Editing a minibinder against a DUF6968 family protein

The target is a DUF6968 family protein from Xanthomonadaceae: MNENQEHVLKRTLKAGSTIVIVTINKPSEDGGDFRCQYTIDDGESRRVSYAMGMDSVQAMQLAMKKIGVDLISLGKKIGNPINWLEDDSEGSGF

The starting binder: MKSEIEKEVEEILEKYKDYEGLAARLKYLREILANLKKGDKAAERNAKLIIADIKEKLEEEEKQ

This is the structural model for those sequences.
């Protein structure tokens, strides 16, 4: 068991009354590149995905952008946009 | 000299350029294409992932 597979970032979001939790793992080396895995959990389902980067910084930057894309789609599926703060026109921040 | 994945990315971007339901994914895919053109070797794996996501979304819409 790899004991370095813990998340390092977490954000709790809302889509209407639905709680959406995003976690991001520490980037790890994968085949000469870096892999940044993340999860998005809306209480009904859990999406696990990742982005690759040439270093850990790029991997995390691209993972956050990909999270933003996923959250737009999830908000449409739920029927409410996904927001970080209650009165926040900036959305999820991803 | 374009790779096979770079050609596929360009084809998807052109085919769906006006498709509202994919706009966010296409924006991300354009960034990945730019990285491919810069010689970013990790970008190929990213392209394959986002292309799979796009195909999955298209399949979901066909079921409705």
């Amino acid at each position: 068991m790899n004991e370095n597979q813990e998340h390092v970032l977490k954000r709790t979001l809302k889509a209407g009354s639905t709680i959406v939790i995003v976690t991001i793992n520490k980037p790890s080396e994968d085949g000469g590149d870096f892999r940044c895995q993340y999860t998005i959990d809306d209480g009904e389902s859990r999406r696990v995905s990742y982005a690759m980067g040439m270093d850990s910084v790029q991997a995390m930057q691209l993972a956050m952008k990909k999270i933003g894309v996923d959250l737009i789609s999830l908000g449409k599926k739920i029927g409410n946009p996904i927001n970080w703060l209650e009165d926040d026109s900036e959305g999820s921040g991803f | 000299m374009k790779s096979e994945i770079e050609k596929e990315v360009e084809e998807i971007l052109e085919k769906y350029k006006d498709y509202e339901g994919l706009a966010a994914r296409l924006k991300y895919l354009r960034e990945i294409l730019a990285n491919l053109k810069k010689g970013d070797k990790a970008a190929e794996r990213n392209a394959k992932l986002i292309i799979a996501d796009i195909k999955e979304k298209l399949e979901e819409e066909e079921k409705q």

All structures and binding effects described here come from computation, not from measurement.

1. Q: What do E31I and L49Q do to the starting binder? A: Predicted affinity is lower, and neither edit is kept. E31, in helix 2, forms a salt bridge with target K65, while L49, in helix 3, rests against target Y50. Losing the charge pair may hurt, but the candidate cannot be placed reliably, and either edit could be responsible.

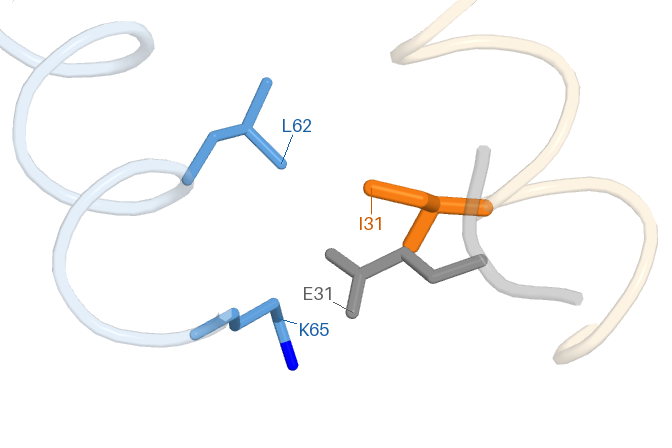
E31I beside target L62 and K65, with the old side chain in gray, the new one in orange and target residues in blue. In every panel, a dashed line is a polar contact in that particular model; the description keeps to bonds found in a majority of the models.

2. Q: What about Y28I and I32V, both in helix 2? A: This pair also lowers predicted affinity. Y28 lies across target K65, K66 and V69, and I32 meets target L62. Smaller side chains may cover this target helix less well, though their contacts are uncertain.

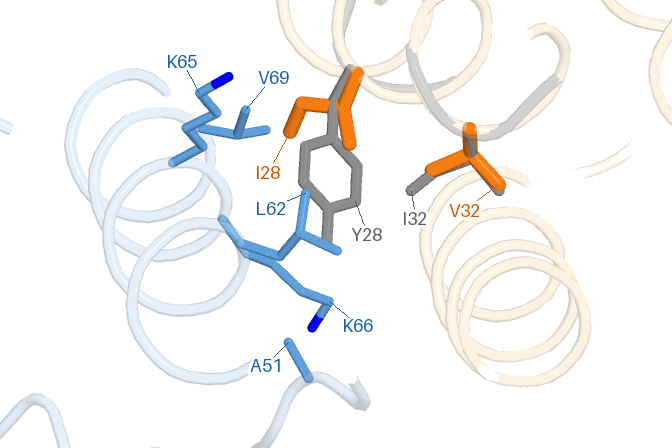
Y28I and I32V, overlaid on the earlier pose, near target L62, K65, K66 and V69.

3. Q: How does a candidate with E31Y and L49Y fare? A: Its predicted affinity is lower than the starting design's, and no clear binding arrangement emerges. Tyrosine cannot replace the salt bridge to target K65, and a ring may fit poorly beside target Y50.

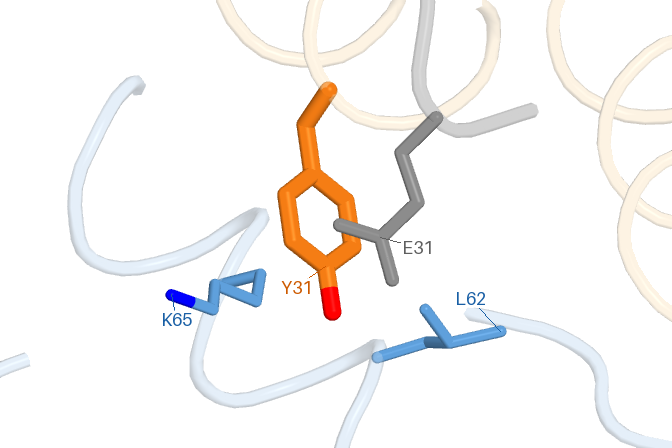
E31Y beside target L62 and K65.

4. Q: What happens with R45M, in helix 3? A: Predicted affinity is far lower. R45 pairs with target D30 and leans on target M52. Methionine is long but neutral, so the missing positive charge is the likely cause, although its own position is unresolved.

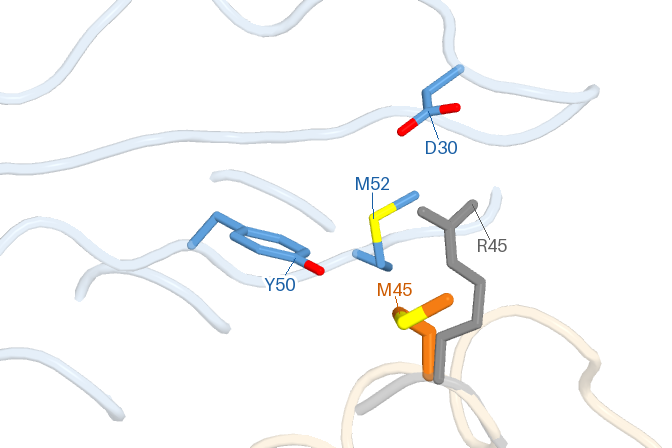
R45M, overlaid on the earlier pose, near target D30, Y50 and M52.

5. Q: And A24L with N46H? A: The candidate has far lower predicted affinity, so the starting design stays. A24, in helix 2, sits against target V69, while N46, in helix 3, touches target M52 and hydrogen-bonds to its backbone. Either larger replacement might crowd the interface, but there is no dependable model to check.

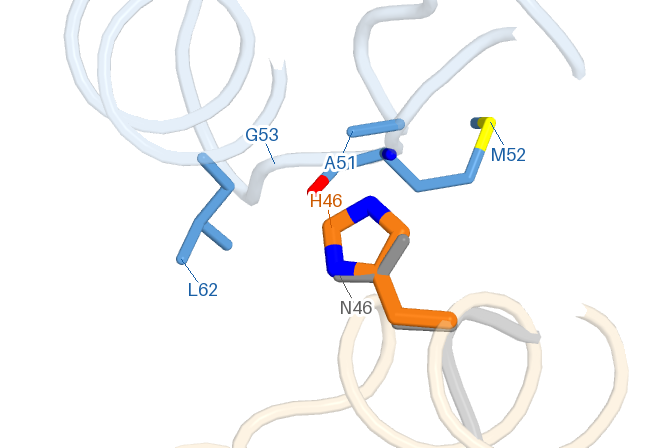
N46H, overlaid on the earlier pose, near target A51, M52, G53 and L62.

6. Q: What does K41R, in helix 3, change? A: Predicted affinity is far higher, making this the best design so far. K41 only grazes target M54, whereas R41 forms a salt bridge with target D33. Arginine's longer reach and broad charged tip probably allow a pairing that lysine misses. Binder Y28 also gains a hydrogen bond to the backbone of target L62.

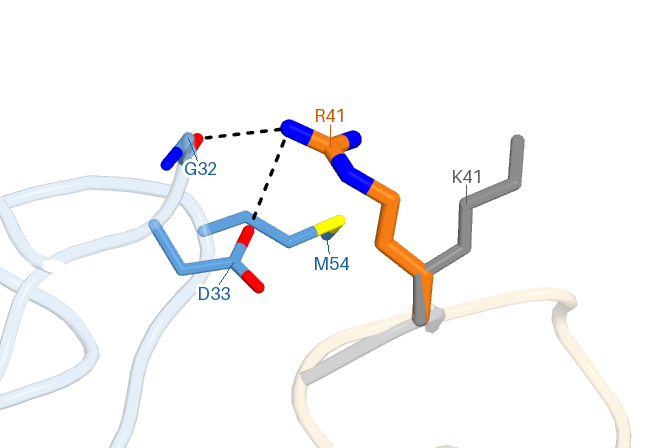
K41R beside target G32, D33 and M54.

7. Q: Starting from that design, what does R41M do? A: It gives far lower predicted affinity, with no reliable placement on the target. Methionine cannot form the salt bridge to target D33, which suggests that a long side chain alone is not enough.

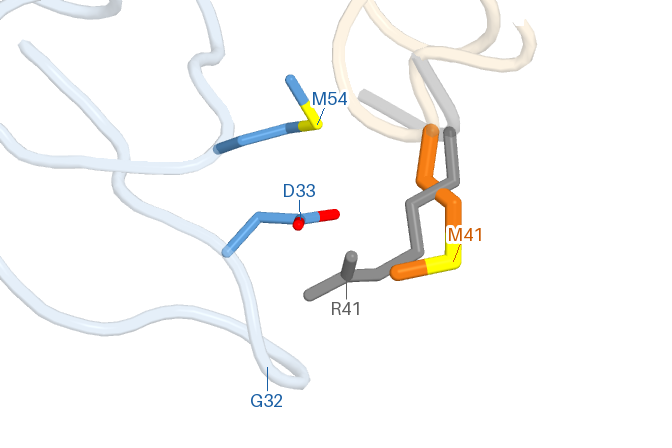
R41M, overlaid on the earlier pose, near target G32, D33 and M54.

8. Q: How does R41Y compare with the best design so far? A: Far lower affinity is predicted. Tyrosine offers a ring and a hydroxyl, but no positive charge for target D33. The complex is uncertain, and the lost pairing is again a plausible reason.

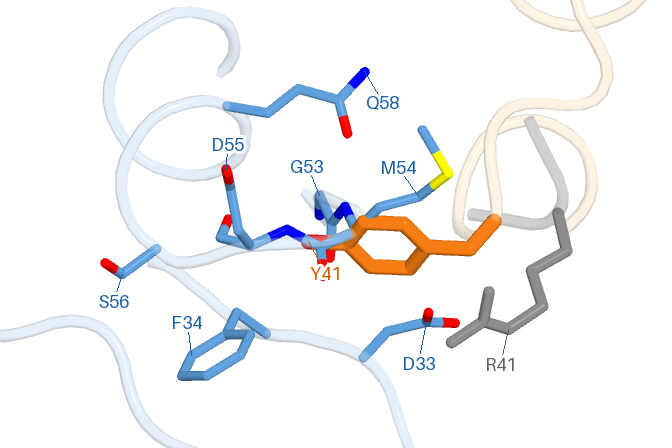
R41Y, overlaid on the earlier pose, near target D33, M54 and Q58.

9. Q: What follows from A24V with R41S? A: Predicted affinity is far lower, and R41 is retained. Serine is short and uncharged, giving up the bridge to target D33, while valine adds bulk beside target V69. The new contacts are unknown, and since the loss of R41 could suffice, this says little about A24V.

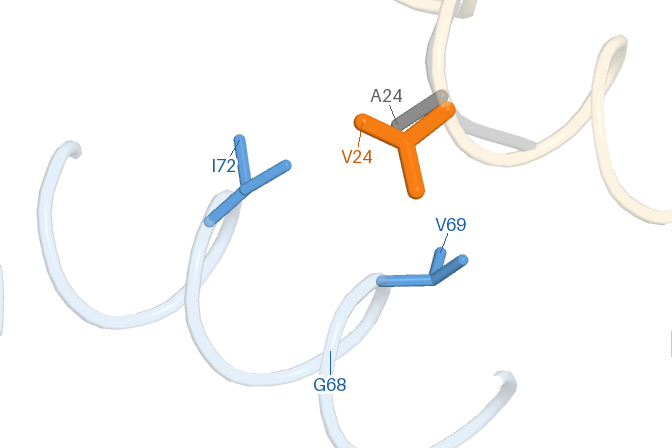
A24V, overlaid on the earlier pose, near target G68, V69 and I72.

10. Q: What about A24K and R45N together? A: They leave predicted affinity far lower and the binding geometry unsettled. In the best design so far, R45 pairs with target D30 and D33, hydrogen-bonds to the D30 backbone and touches target M52. Asparagine probably lacks the charge and reach for this role, though lysine beside target V69 may also cost something.

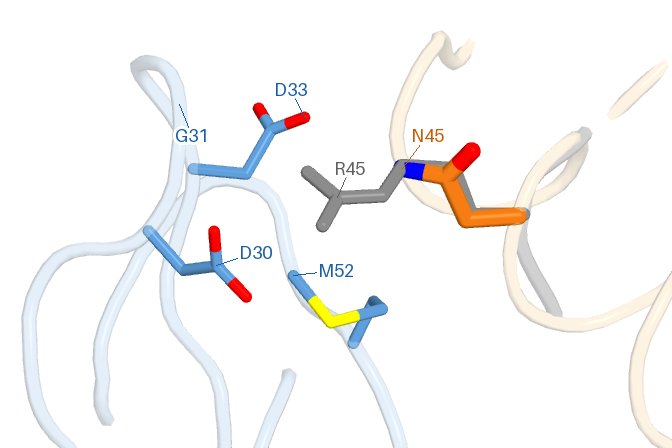
R45N, overlaid on the earlier pose, near target D30, D33 and M52.

11. Q: How do R45K and N46L fare as a pair? A: The result is far lower predicted affinity. Lysine preserves the charge facing target D30 and D33, but leucine's side chain cannot hydrogen-bond to the backbone of target M52 as asparagine's can. The candidate has no trustworthy pose and does not by itself separate the edits.

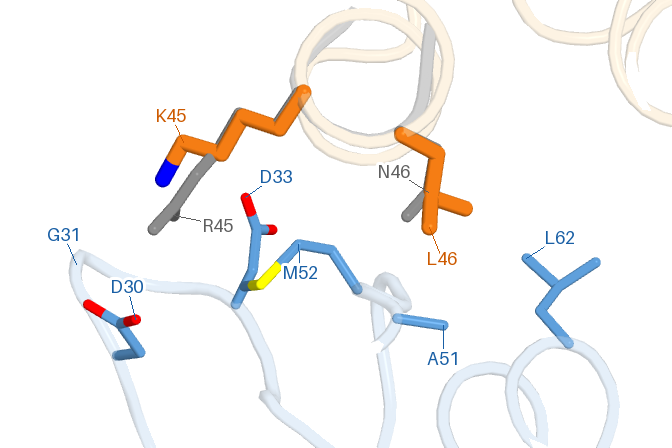
R45K and N46L, overlaid on the earlier pose, near target D30, D33, M52 and L62.

12. Q: What does R45K do alone? A: Predicted affinity is about the same, and the design keeps R45. K45 loses the contacts with target D30 but still pairs with target D33 and touches M52. Binder R41 gains a hydrogen bond to the backbone of target M54, while binder Y28 loses its bond to target L62. Either positive side chain seems adequate here, which points to N46L as the main liability in the previous candidate.

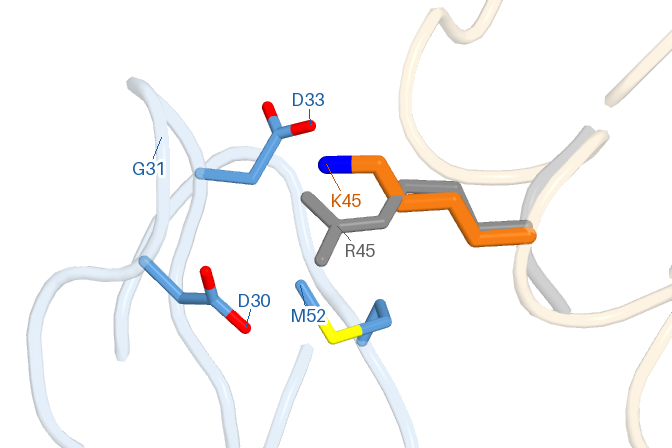
R45K beside target D30, D33 and M52.

13. Q: What comes of G21S and N35L, both in helix 2? A: Predicted affinity is higher, and both edits are carried forward. N35 only skims target Q58 and L62, whereas L35 settles against L62. S21 brushes target K76, where glycine had no steady contact. Meanwhile, binder I32 eases away from target L62, and binder R45 loses its hydrogen bond to the target D30 backbone. The hydrophobic contact between leucines plausibly explains the gain, but neither edit is tested alone.

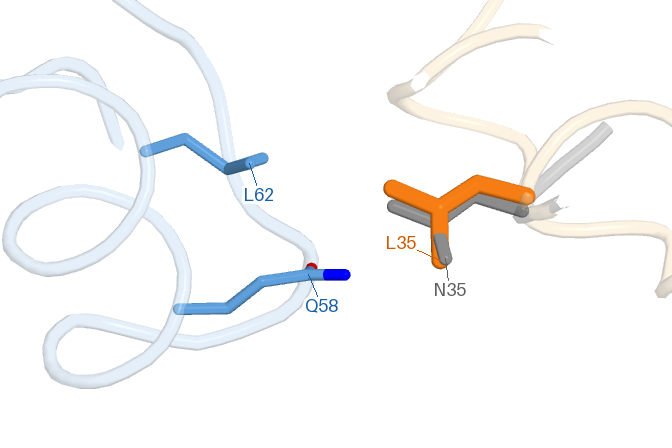
N35L beside target Q58 and L62.

14. Q: What is the effect of A42R and D53Y, in helix 3? A: They make predicted affinity far lower and are dropped. A42 fits against target M52 and G53, where arginine may lack room. D53, though near the like charge of target D70, forms salt bridges with target R47 and K66 that tyrosine cannot make. Without a credible model of the complex, both explanations remain open.

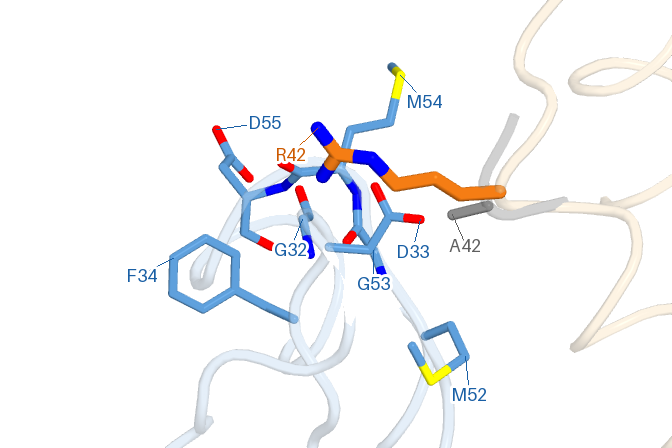
A42R, overlaid on the earlier pose, near target D33, M52, G53 and M54.

15. Q: And I32F with L35W? A: Predicted affinity is far lower than for the best design so far. F32 presses on target L62, which I32 now hardly reaches, while W35 contacts target M54 instead of L62. Binder E31 loses its packing against target K65, but binder R45 gains a hydrogen bond to the target D30 backbone and a salt bridge with target D33. These mixed changes do not explain so large a drop.

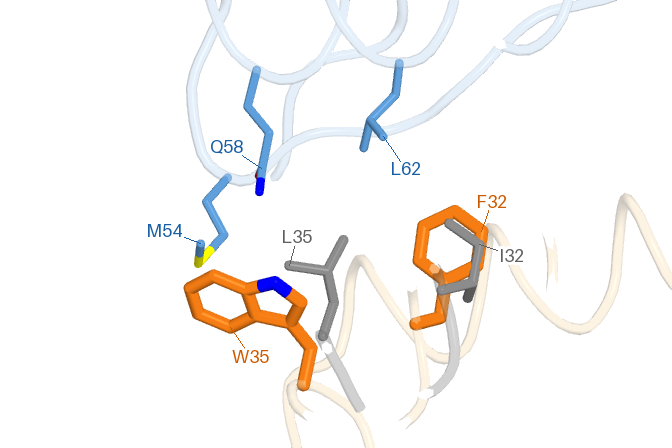
I32F and L35W beside target M54, Q58 and L62.

16. Q: How does a candidate with R25K and L49N compare? A: Its predicted affinity is higher, so it becomes the best design so far. K25, in helix 2, keeps arginine's contact with target V69 and hydrogen bond to target S73. N49 still touches target Y50 and adds a hydrogen bond to its backbone, while binder Y28 loses its bond to the target L62 backbone. An amide may suit the exposed backbone of the target strand, though the gain belongs to the pair.

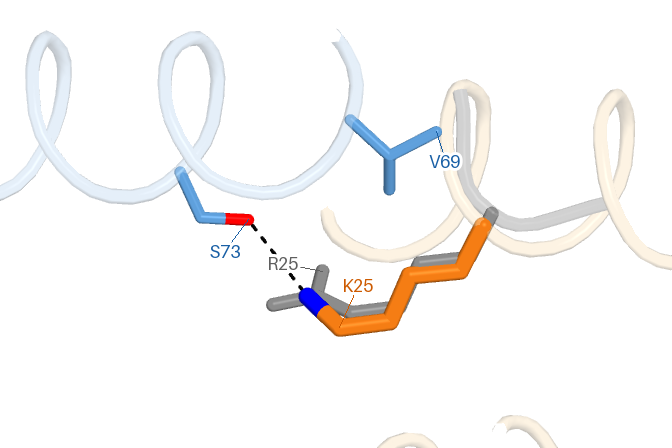
R25K beside target V69 and S73.

17. Q: What happens with N46I? A: Predicted affinity is far lower, and N46 stays. Isoleucine is branched and nonpolar, with no side-chain group to bond to the backbone of target M52. Its placement is uncertain, but this single edit supports the inference that asparagine's shape and hydrogen bonding matter here.

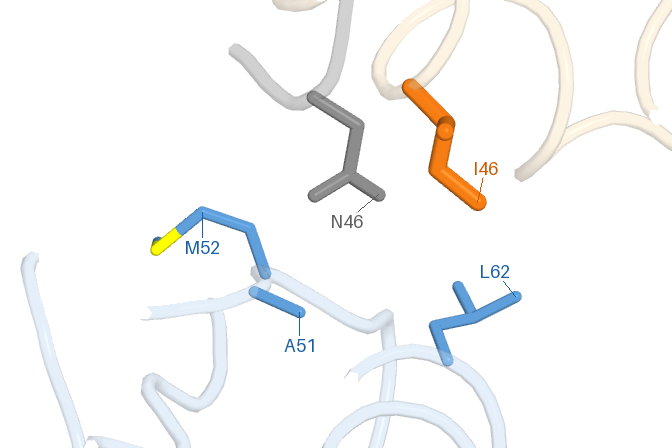
N46I beside target A51, M52 and L62.

The best design overall carries G21S, R25K, N35L, K41R and L49N, with a confidently modelled interface and far higher predicted affinity than the start: MKSEIEKEVEEILEKYKDYESLAAKLKYLREILALLKKGDRAAERNAKNIIADIKEKLEEEEKQ

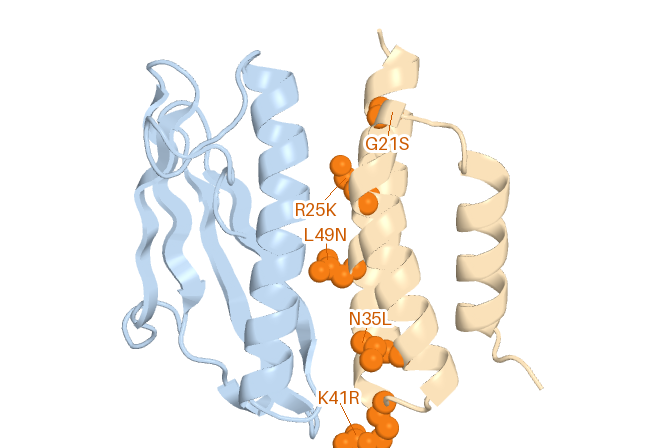
The final complex, with the target in pale blue, the binder in pale orange and side chains that differ from the start as orange spheres.

On binder helix 3, the predictions favor positive charge facing target D30 and D33: arginine specifically at 41, and arginine or lysine at 45. Along the target strand, they favor asparagines at 46 and 49, bonding to the backbone of target M52 and Y50, with firmer evidence for 46. The best design also keeps a small A42 against target G53, an acidic D53 near target R47 and K66, and the untested loop residue D40 bonded to target Q58.

On binder helix 2, the favored design covers the target helix with A24, K25 and Y28 around target V69, E31 paired with target K65, and L35 against target L62. These preferences all rest on paired edits.

The predictions argue most directly against neutral replacements at binder positions 41 and 45 and against replacing N46. More tentatively, they disfavor large rings at 32 and 35 together, shrinking 28 and 32 together, adding bulk at 42, and removing the acids at 31 and 53.